A site made mostly of loops asks a binder to cover scattered nonpolar side chains while also satisfying backbone polar groups and charges of both signs. The head decoration protein of Collinsella tanakaei poses this problem, with valines, tyrosines and a proline lying among acidic and basic residues. All structures and outcomes here are computed predictions, not experimental measurements.

Target sequence: MAATRIDSVVGTHNYDGLVVGTEPAPLTSTIKVAANKTLKRGTVVCAAAAGGDCDAVAAALTNEVVYILAEDVKTGAAAQTAEAYKTGCFARNKLITDGTYQLAAADIEYLRKSGIQTEDVF

The starting design is a helical minibinder of 68 residues: SSSPRLIRKIRRNIDFIIRRFRREGRISRDIPDLIIYLFKLIKKLPPREARRYRRIVEELIREMARRQ

Structure prediction before any mutation:
């Protein structure tokens, strides 16, 4: 049976369950994360334009460029680069936003149009 | 869905993992998640086909571990 297959690949490391497919392919880009932030892998981040300082989504997406943060990031007094998925298929229950904001149906559709598919994971 | 379409999806995921591993020379952060997803897809195949693809994925896992 498939029990412990993950252990044979990475030893005792645990997977986090964020990426749940390759359609769309999980392609990364280098982004900038705004100063004075502590953000976790799986955070939905956005900026007003490509190349802008990204921060966690805290309100309805309308015209922002959007990504899924691929690594934990802690920025100091200046913006810093980080890797983020520009496309991919992700577990909806693993996505993180700012504060108490929760992604609305419109945000899920916005993500889909941007190449970021989400799935309910059972 | 039909087995041919599911098998094609499984093959595409396997190919993606192989290409990602070869490009990066290591087991990247997303590969373990994709392996778990592959086993979920394989479980949906008829038993004989499921055993075939399970063995293929298991060999891929061993190869990546050996070369990392």
């Amino acid at each position: 049976m498939a029990a412990t297959r993950i252990d044979s690949v990475v030893g005792t490391h645990n997977y986090d369950g964020l990426v749940v497919g390759t359609e769309p392919a999980p392609l990364t880009s280098t982004i900038k994360v705004a100063a004075n932030k502590t953000l976790k892998r799986g955070t939905v981040v956005c900026a007003a334009a490509a190349g802008g300082d990204c921060d966690a989504v805290a309100a309805a997406l309308t015209n922002e460029v959007v990504y899924i943060l691929a690594e934990d990031v802690k920025t100091g007094a200046a913006a810093q680069t980080a890797e983020a998925y520009k496309t991919g298929c992700f577990a909806r229950n693993k996505l993180i936003t700012d504060g108490t904001y929760q992604l609305a149906a419109a945000d899920i559709e916005y993500l889909r149009k941007s190449g970021i598919q989400t799935e309910d994971v059972f | 869905s039909s087995s041919p379409r599911l098998i094609r999806k499984i093959r595409r995921n396997i190919d993606f993992i192989i290409r990602r591993f070869r490009r990066e020379g290591r087991i990247s952060r997303d590969i373990p998640d994709l392996i778990i997803y592959l086993f979920k897809l394989i479980k949906k195949l008829p038993p004989r086909e499921a055993r075939r693809y399970r063995r293929i994925v298991e060999e891929l896992i061993r190869e990546m571990a050996r070369r990392q």

Each candidate is made from the parent, meaning the best design so far, and compared with it. Edits always refer to the binder.

The K40I variant is predicted to bind about as tightly as the parent. The edit swaps a charge on helix 2 for a branched hydrocarbon, but neither design has a reliable placement on the target, so there are no contacts to compare. The starting design remains the parent.

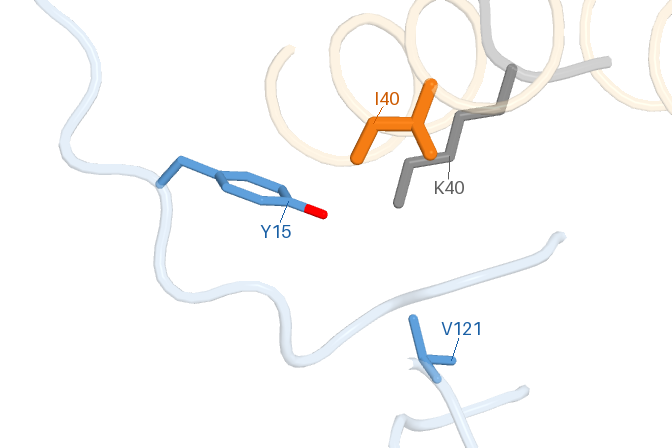
K40I near target Y15 and V121, with the old side chain in gray, the new one in orange and target residues in blue. In every panel, a dashed line is a polar contact in that particular model; the text counts only contacts that most of the models share.

Predicted affinity following P32F/Y37W turns out higher. The binder now takes a defined position: F32 lies against target V10, H13 and Y15, while W37 covers target V20 and G21 and hydrogen-bonds to the V20 backbone. Added aromatic surface and the removal of a proline from helix 2 may both help, though their shares cannot be separated. This candidate becomes the parent.

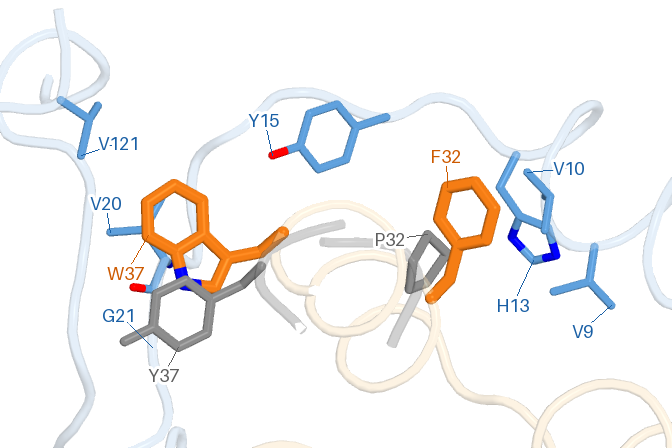
P32F/Y37W with target V10, H13, Y15, V20 and G21.

As for Q68Y, the modelled binder holds the target much as the parent does. Neither side chain at the binder's C-terminus makes a lasting contact. Elsewhere, binder D30 gains contact with target P26 and binder D33 hydrogen-bonds to target H13, while binder F32 leaves target Y15. The edit is not kept.

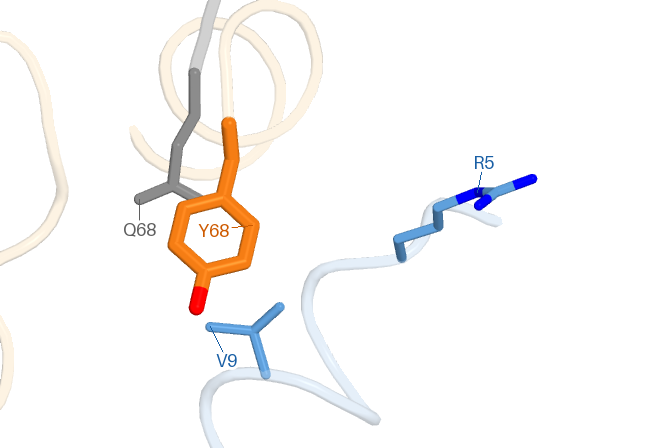
Q68Y with target R5 and V9.

The R29Q/K40P variant shows greatly reduced predicted binding and has no reliable placement. In the parent, R29 forms a salt bridge with target D16, hydrogen-bonds to the backbone of target N14 and lies against target R41 despite their like charges, while K40 rests on target Y15. Glutamine gives up the charge and proline probably distorts helix 2, so either edit could be responsible.

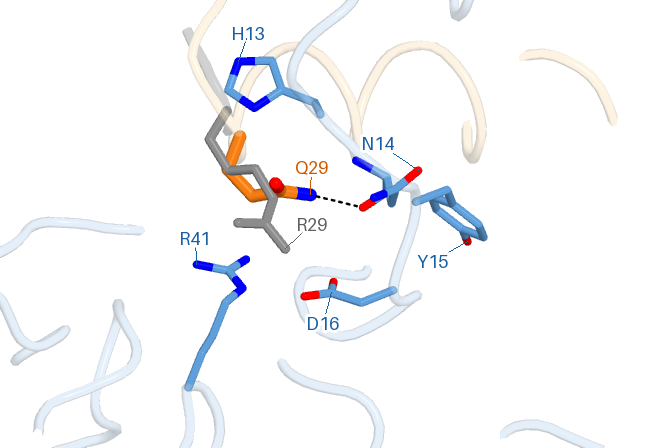
R29Q with target H13, N14, D16 and R41.

Computationally, the binder carrying D33K binds far less favorably than the parent, and its position becomes uncertain. Binder D33 touches target Y15 and pairs with target R41, although it also sits near the acidic target D16. Lysine might suit that acid, but it would face the arginine with a like charge, which suggests that pairing with R41 matters more.

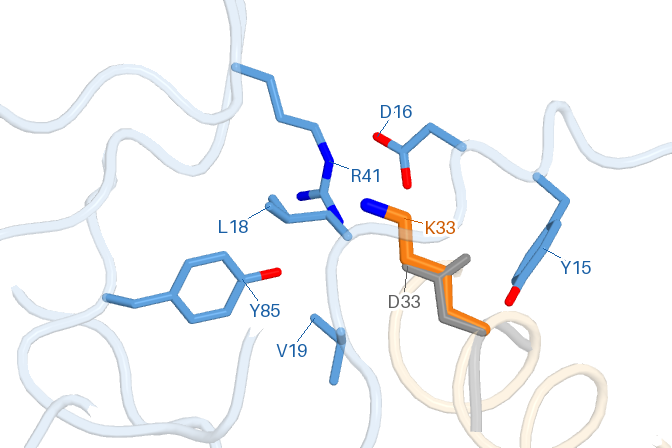
D33K laid onto the parent's pose, with target Y15, D16 and R41.

Under L34G/I61A, predicted binding is worse, and no clear arrangement emerges. The parent's L34 covers target V19, G21 and T22, and its I61, on helix 3, meets target I6. Both edits remove nonpolar surface, and glycine may also loosen helix 2.

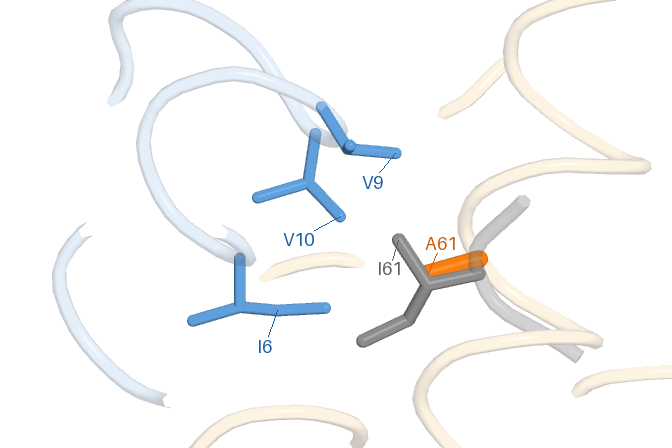
I61A with target I6, V9 and V10.

The complex with the I27H variant is predicted to be less tight than the parent's, and its geometry is unresolved. I27 sits in a binder loop and has no persistent partner on the target, so the contacts do not explain the loss.

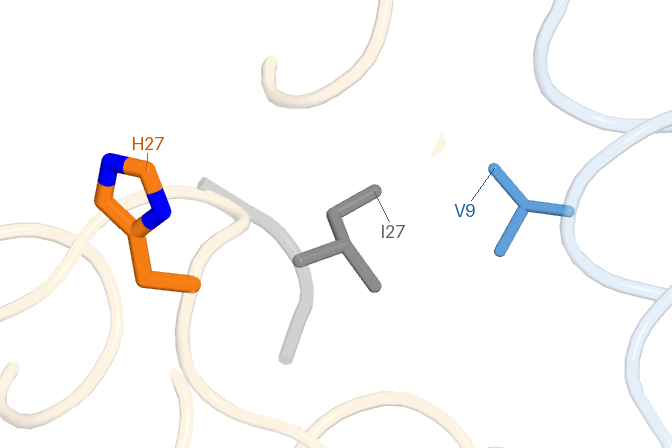
I27H superimposed on the parent's pose, beside target V9.

Computed affinity following D30T/F32E is lower. Threonine keeps the hydrogen bond and packing that D30 makes with target Y85, and also reaches target P26. Glutamate only grazes target V9, V10 and N14, whereas F32 sits against target V10, H13 and Y15. Losing the ring seems the likelier cause, and new contacts elsewhere, including a hydrogen bond from binder K40 to target Y15, do not make up the difference.

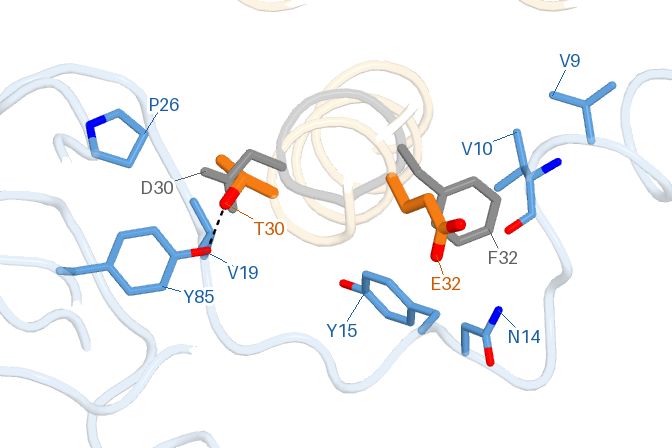
D30T/F32E with target V10, N14, Y15, P26 and Y85.

With F16Y/R20V, the binder is expected to hold the target more loosely, and it cannot be placed with confidence. On the parent's helix 1, F16 lies over target T22, A25 and P26, and R20 hydrogen-bonds to the P26 backbone. Valine's side chain cannot make that bond, and tyrosine brings a hydroxyl to a largely nonpolar patch. Either change may contribute.

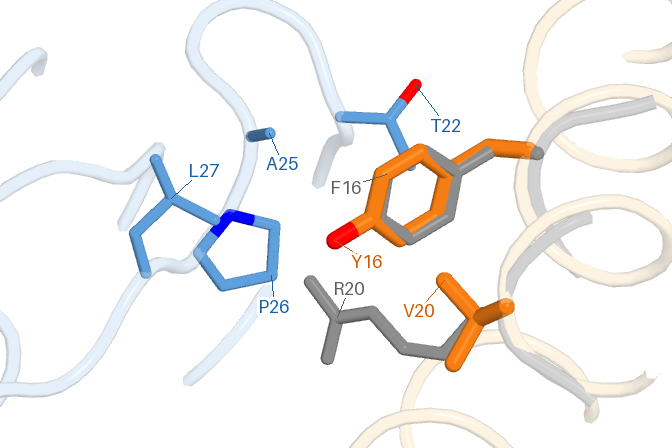
F16Y/R20V with target T22, A25, P26 and L27.

The R20Y variant shows much weaker modelled binding, with no settled position. This single edit isolates binder position 20. A rigid ring probably cannot reproduce the long, flexible reach of arginine to the backbone of target P26.

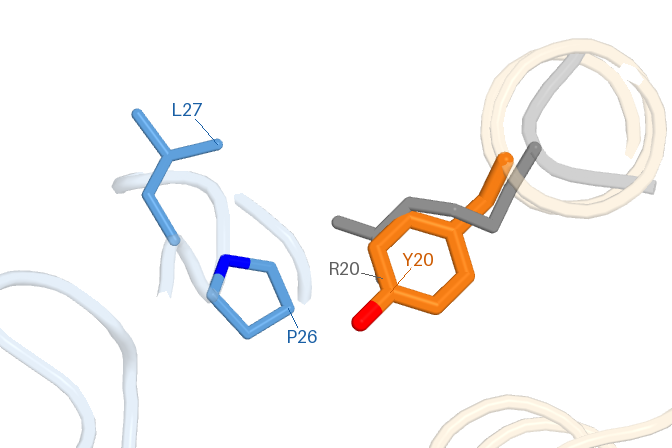
R20Y beside target P26 and L27.

In the calculation, the binder carrying L34Y/A65Y compares very unfavorably with the parent and loses its defined placement. A65, on helix 3, makes no regular target contact, while L34 fits against target V19, G21 and T22. Tyrosine may be too bulky for the leucine's place, although an effect at position 65 cannot be excluded.

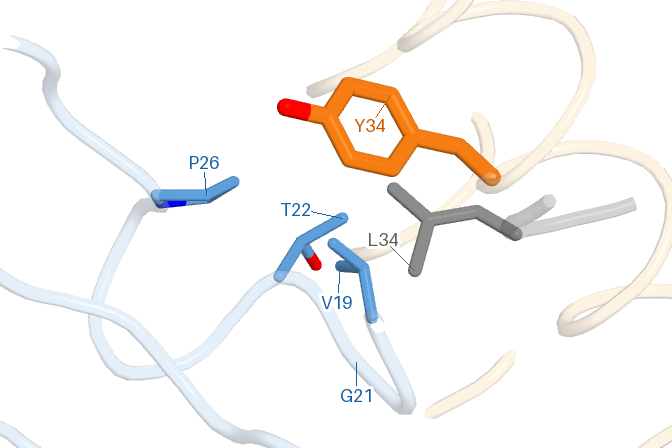
L34Y with target V19, G21, T22 and P26.

Under F16L/D33A, binding is predicted to be far worse, and the complex is poorly defined. Leucine offers less surface than F16 to target T22, A25 and P26, and alanine removes the salt bridge to target R41. Like D33K, this is consistent with a need for the acid, but here the two edits are confounded.

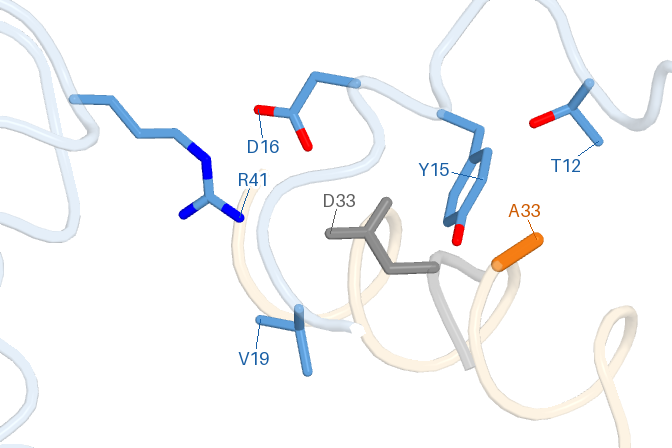
D33A with target Y15, D16, V19 and R41.

The E58L variant is predicted to bind much more tightly than the parent. E58, on helix 3, has no stable target contact, and leucine only brushes target T4 and I6. Binder F39 also gains contact with target I6 and binder D33 hydrogen-bonds to target H13, while binder F32 loses target Y15. Removing a charge may let the nonpolar surfaces around I6 settle together, though the direct contact is small for so large a gain. This candidate becomes the parent.

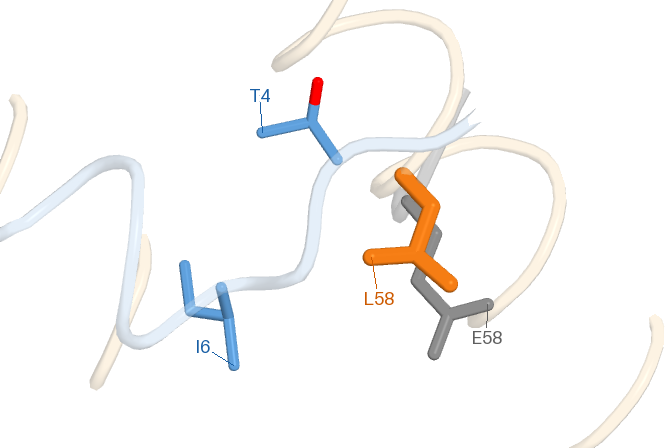
E58L with target T4 and I6.

Modelled affinity following I27V turns out higher. The shorter loop residue trades a glancing contact with target V9 for one with target H13. Binder F32 regains target Y15, and binder D33 loses its hydrogen bond to target H13. A small adjustment in seating may be responsible, but the contacts give no clear cause. The edit is carried forward.

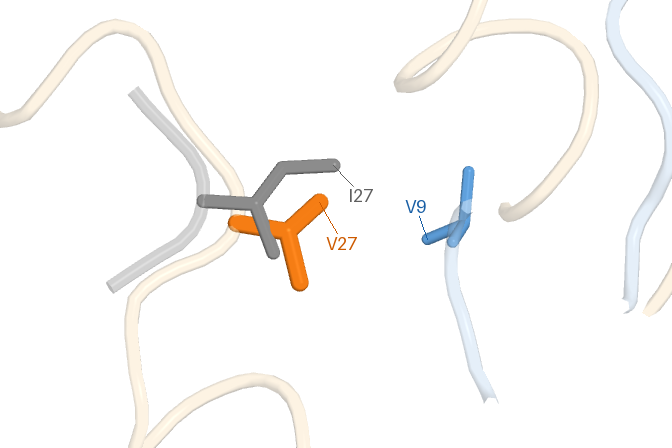
I27V beside target V9.

As for D30F, the binder is expected to hold the target far more loosely, and its placement is no longer dependable. Phenylalanine cannot keep the hydrogen bond from D30 to target Y85, which threonine preserves, and its bulk may crowd this part of the interface.

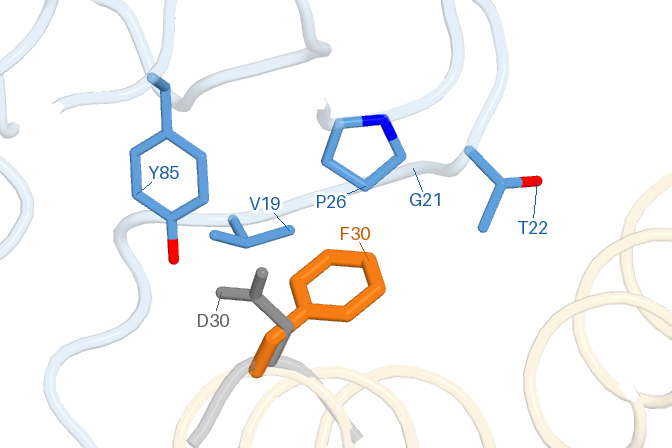
D30F with target V19, T22, P26 and Y85.

The F16Y/W37Y variant shows reduced predicted binding. Y16 meets the same target residues as F16, namely T22, A25 and P26. Y37 keeps the packing and backbone hydrogen bond at target V20 but lacks tryptophan's contact with target V121. That shorter reach is a plausible cause, although the added hydroxyl at binder position 16 may also carry a cost.

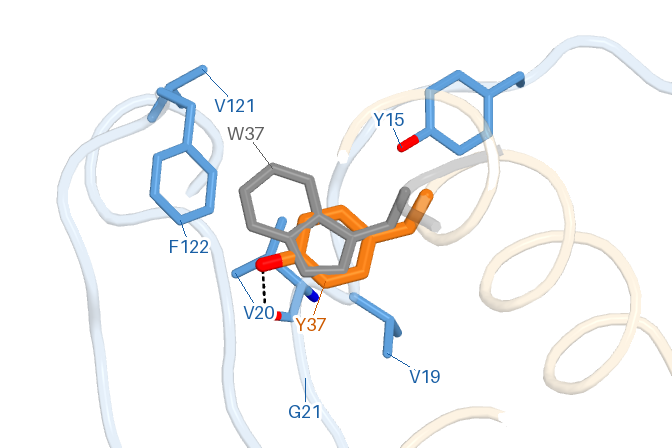
W37Y with target V20, G21, V121 and F122.

Computationally, the binder carrying K40I/E49D binds more favorably than the parent. Isoleucine rests on target Y15 as lysine does, neither acid at position 49 on helix 3 engages the target steadily, and binder I61 loses contact with target V9. An uncharged side chain may suit the tyrosine ring better. K40I alone makes no clear difference in the starting design, so either its benefit needs an established interface or E49D contributes. Both edits are kept.

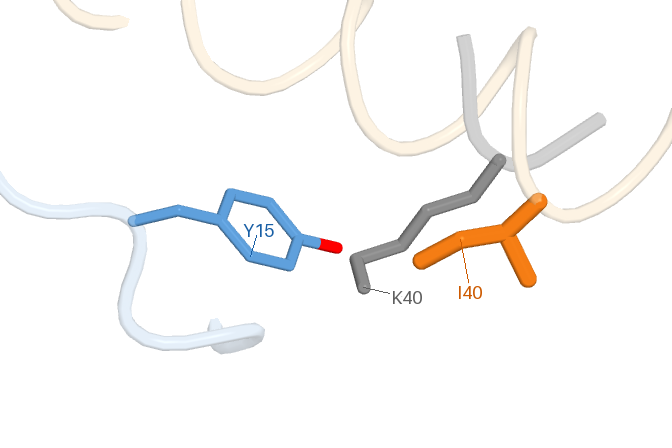
K40I beside target Y15.

The best design overall is this candidate, I27V/P32F/Y37W/K40I/E49D/E58L, which has a well-defined modelled interface and is predicted to bind far better than the start: SSSPRLIRKIRRNIDFIIRRFRREGRVSRDIFDLIIWLFILIKKLPPRDARRYRRIVLELIREMARRQ

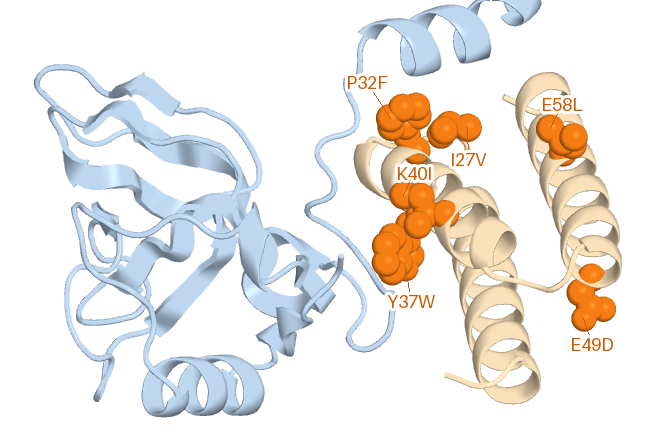
The whole final complex, with the target in pale blue, the binder in pale orange and side chains that differ from the start as orange spheres.

The predictions favor a binder whose helix 2 carries most of the interface, laying nonpolar side chains along the target's loops. Phenylalanine at 32 covers target V10, H13 and Y15, and leucine at 34 fits target V19, G21 and T22. Tryptophan at 37 reaches both the backbone of target V20 and target V121, while isoleucines at 36 and 40 rest on target Y15. Among these sit the polar partners: arginine at 29 for target D16 and the N14 backbone, a small hydrogen-bonding residue at 30 for target Y85, and aspartate at 33 for target R41.

On helix 1, the favored design keeps F16 over target T22, A25 and P26, R20 at the P26 backbone, and R12 paired with target E23. At the margins, the predictions prefer leucine to glutamate at binder position 58, near target I6, and valine to isoleucine or histidine at binder position 27.

They disfavor reversing the binder's charge at 33 and replacing its polar residues at 20 or 30 with aromatic rings. On the less direct evidence of paired edits, they also argue against an acid at 32, glycine or tyrosine at 34, tyrosine at 16 or 37, and proline within helix 2.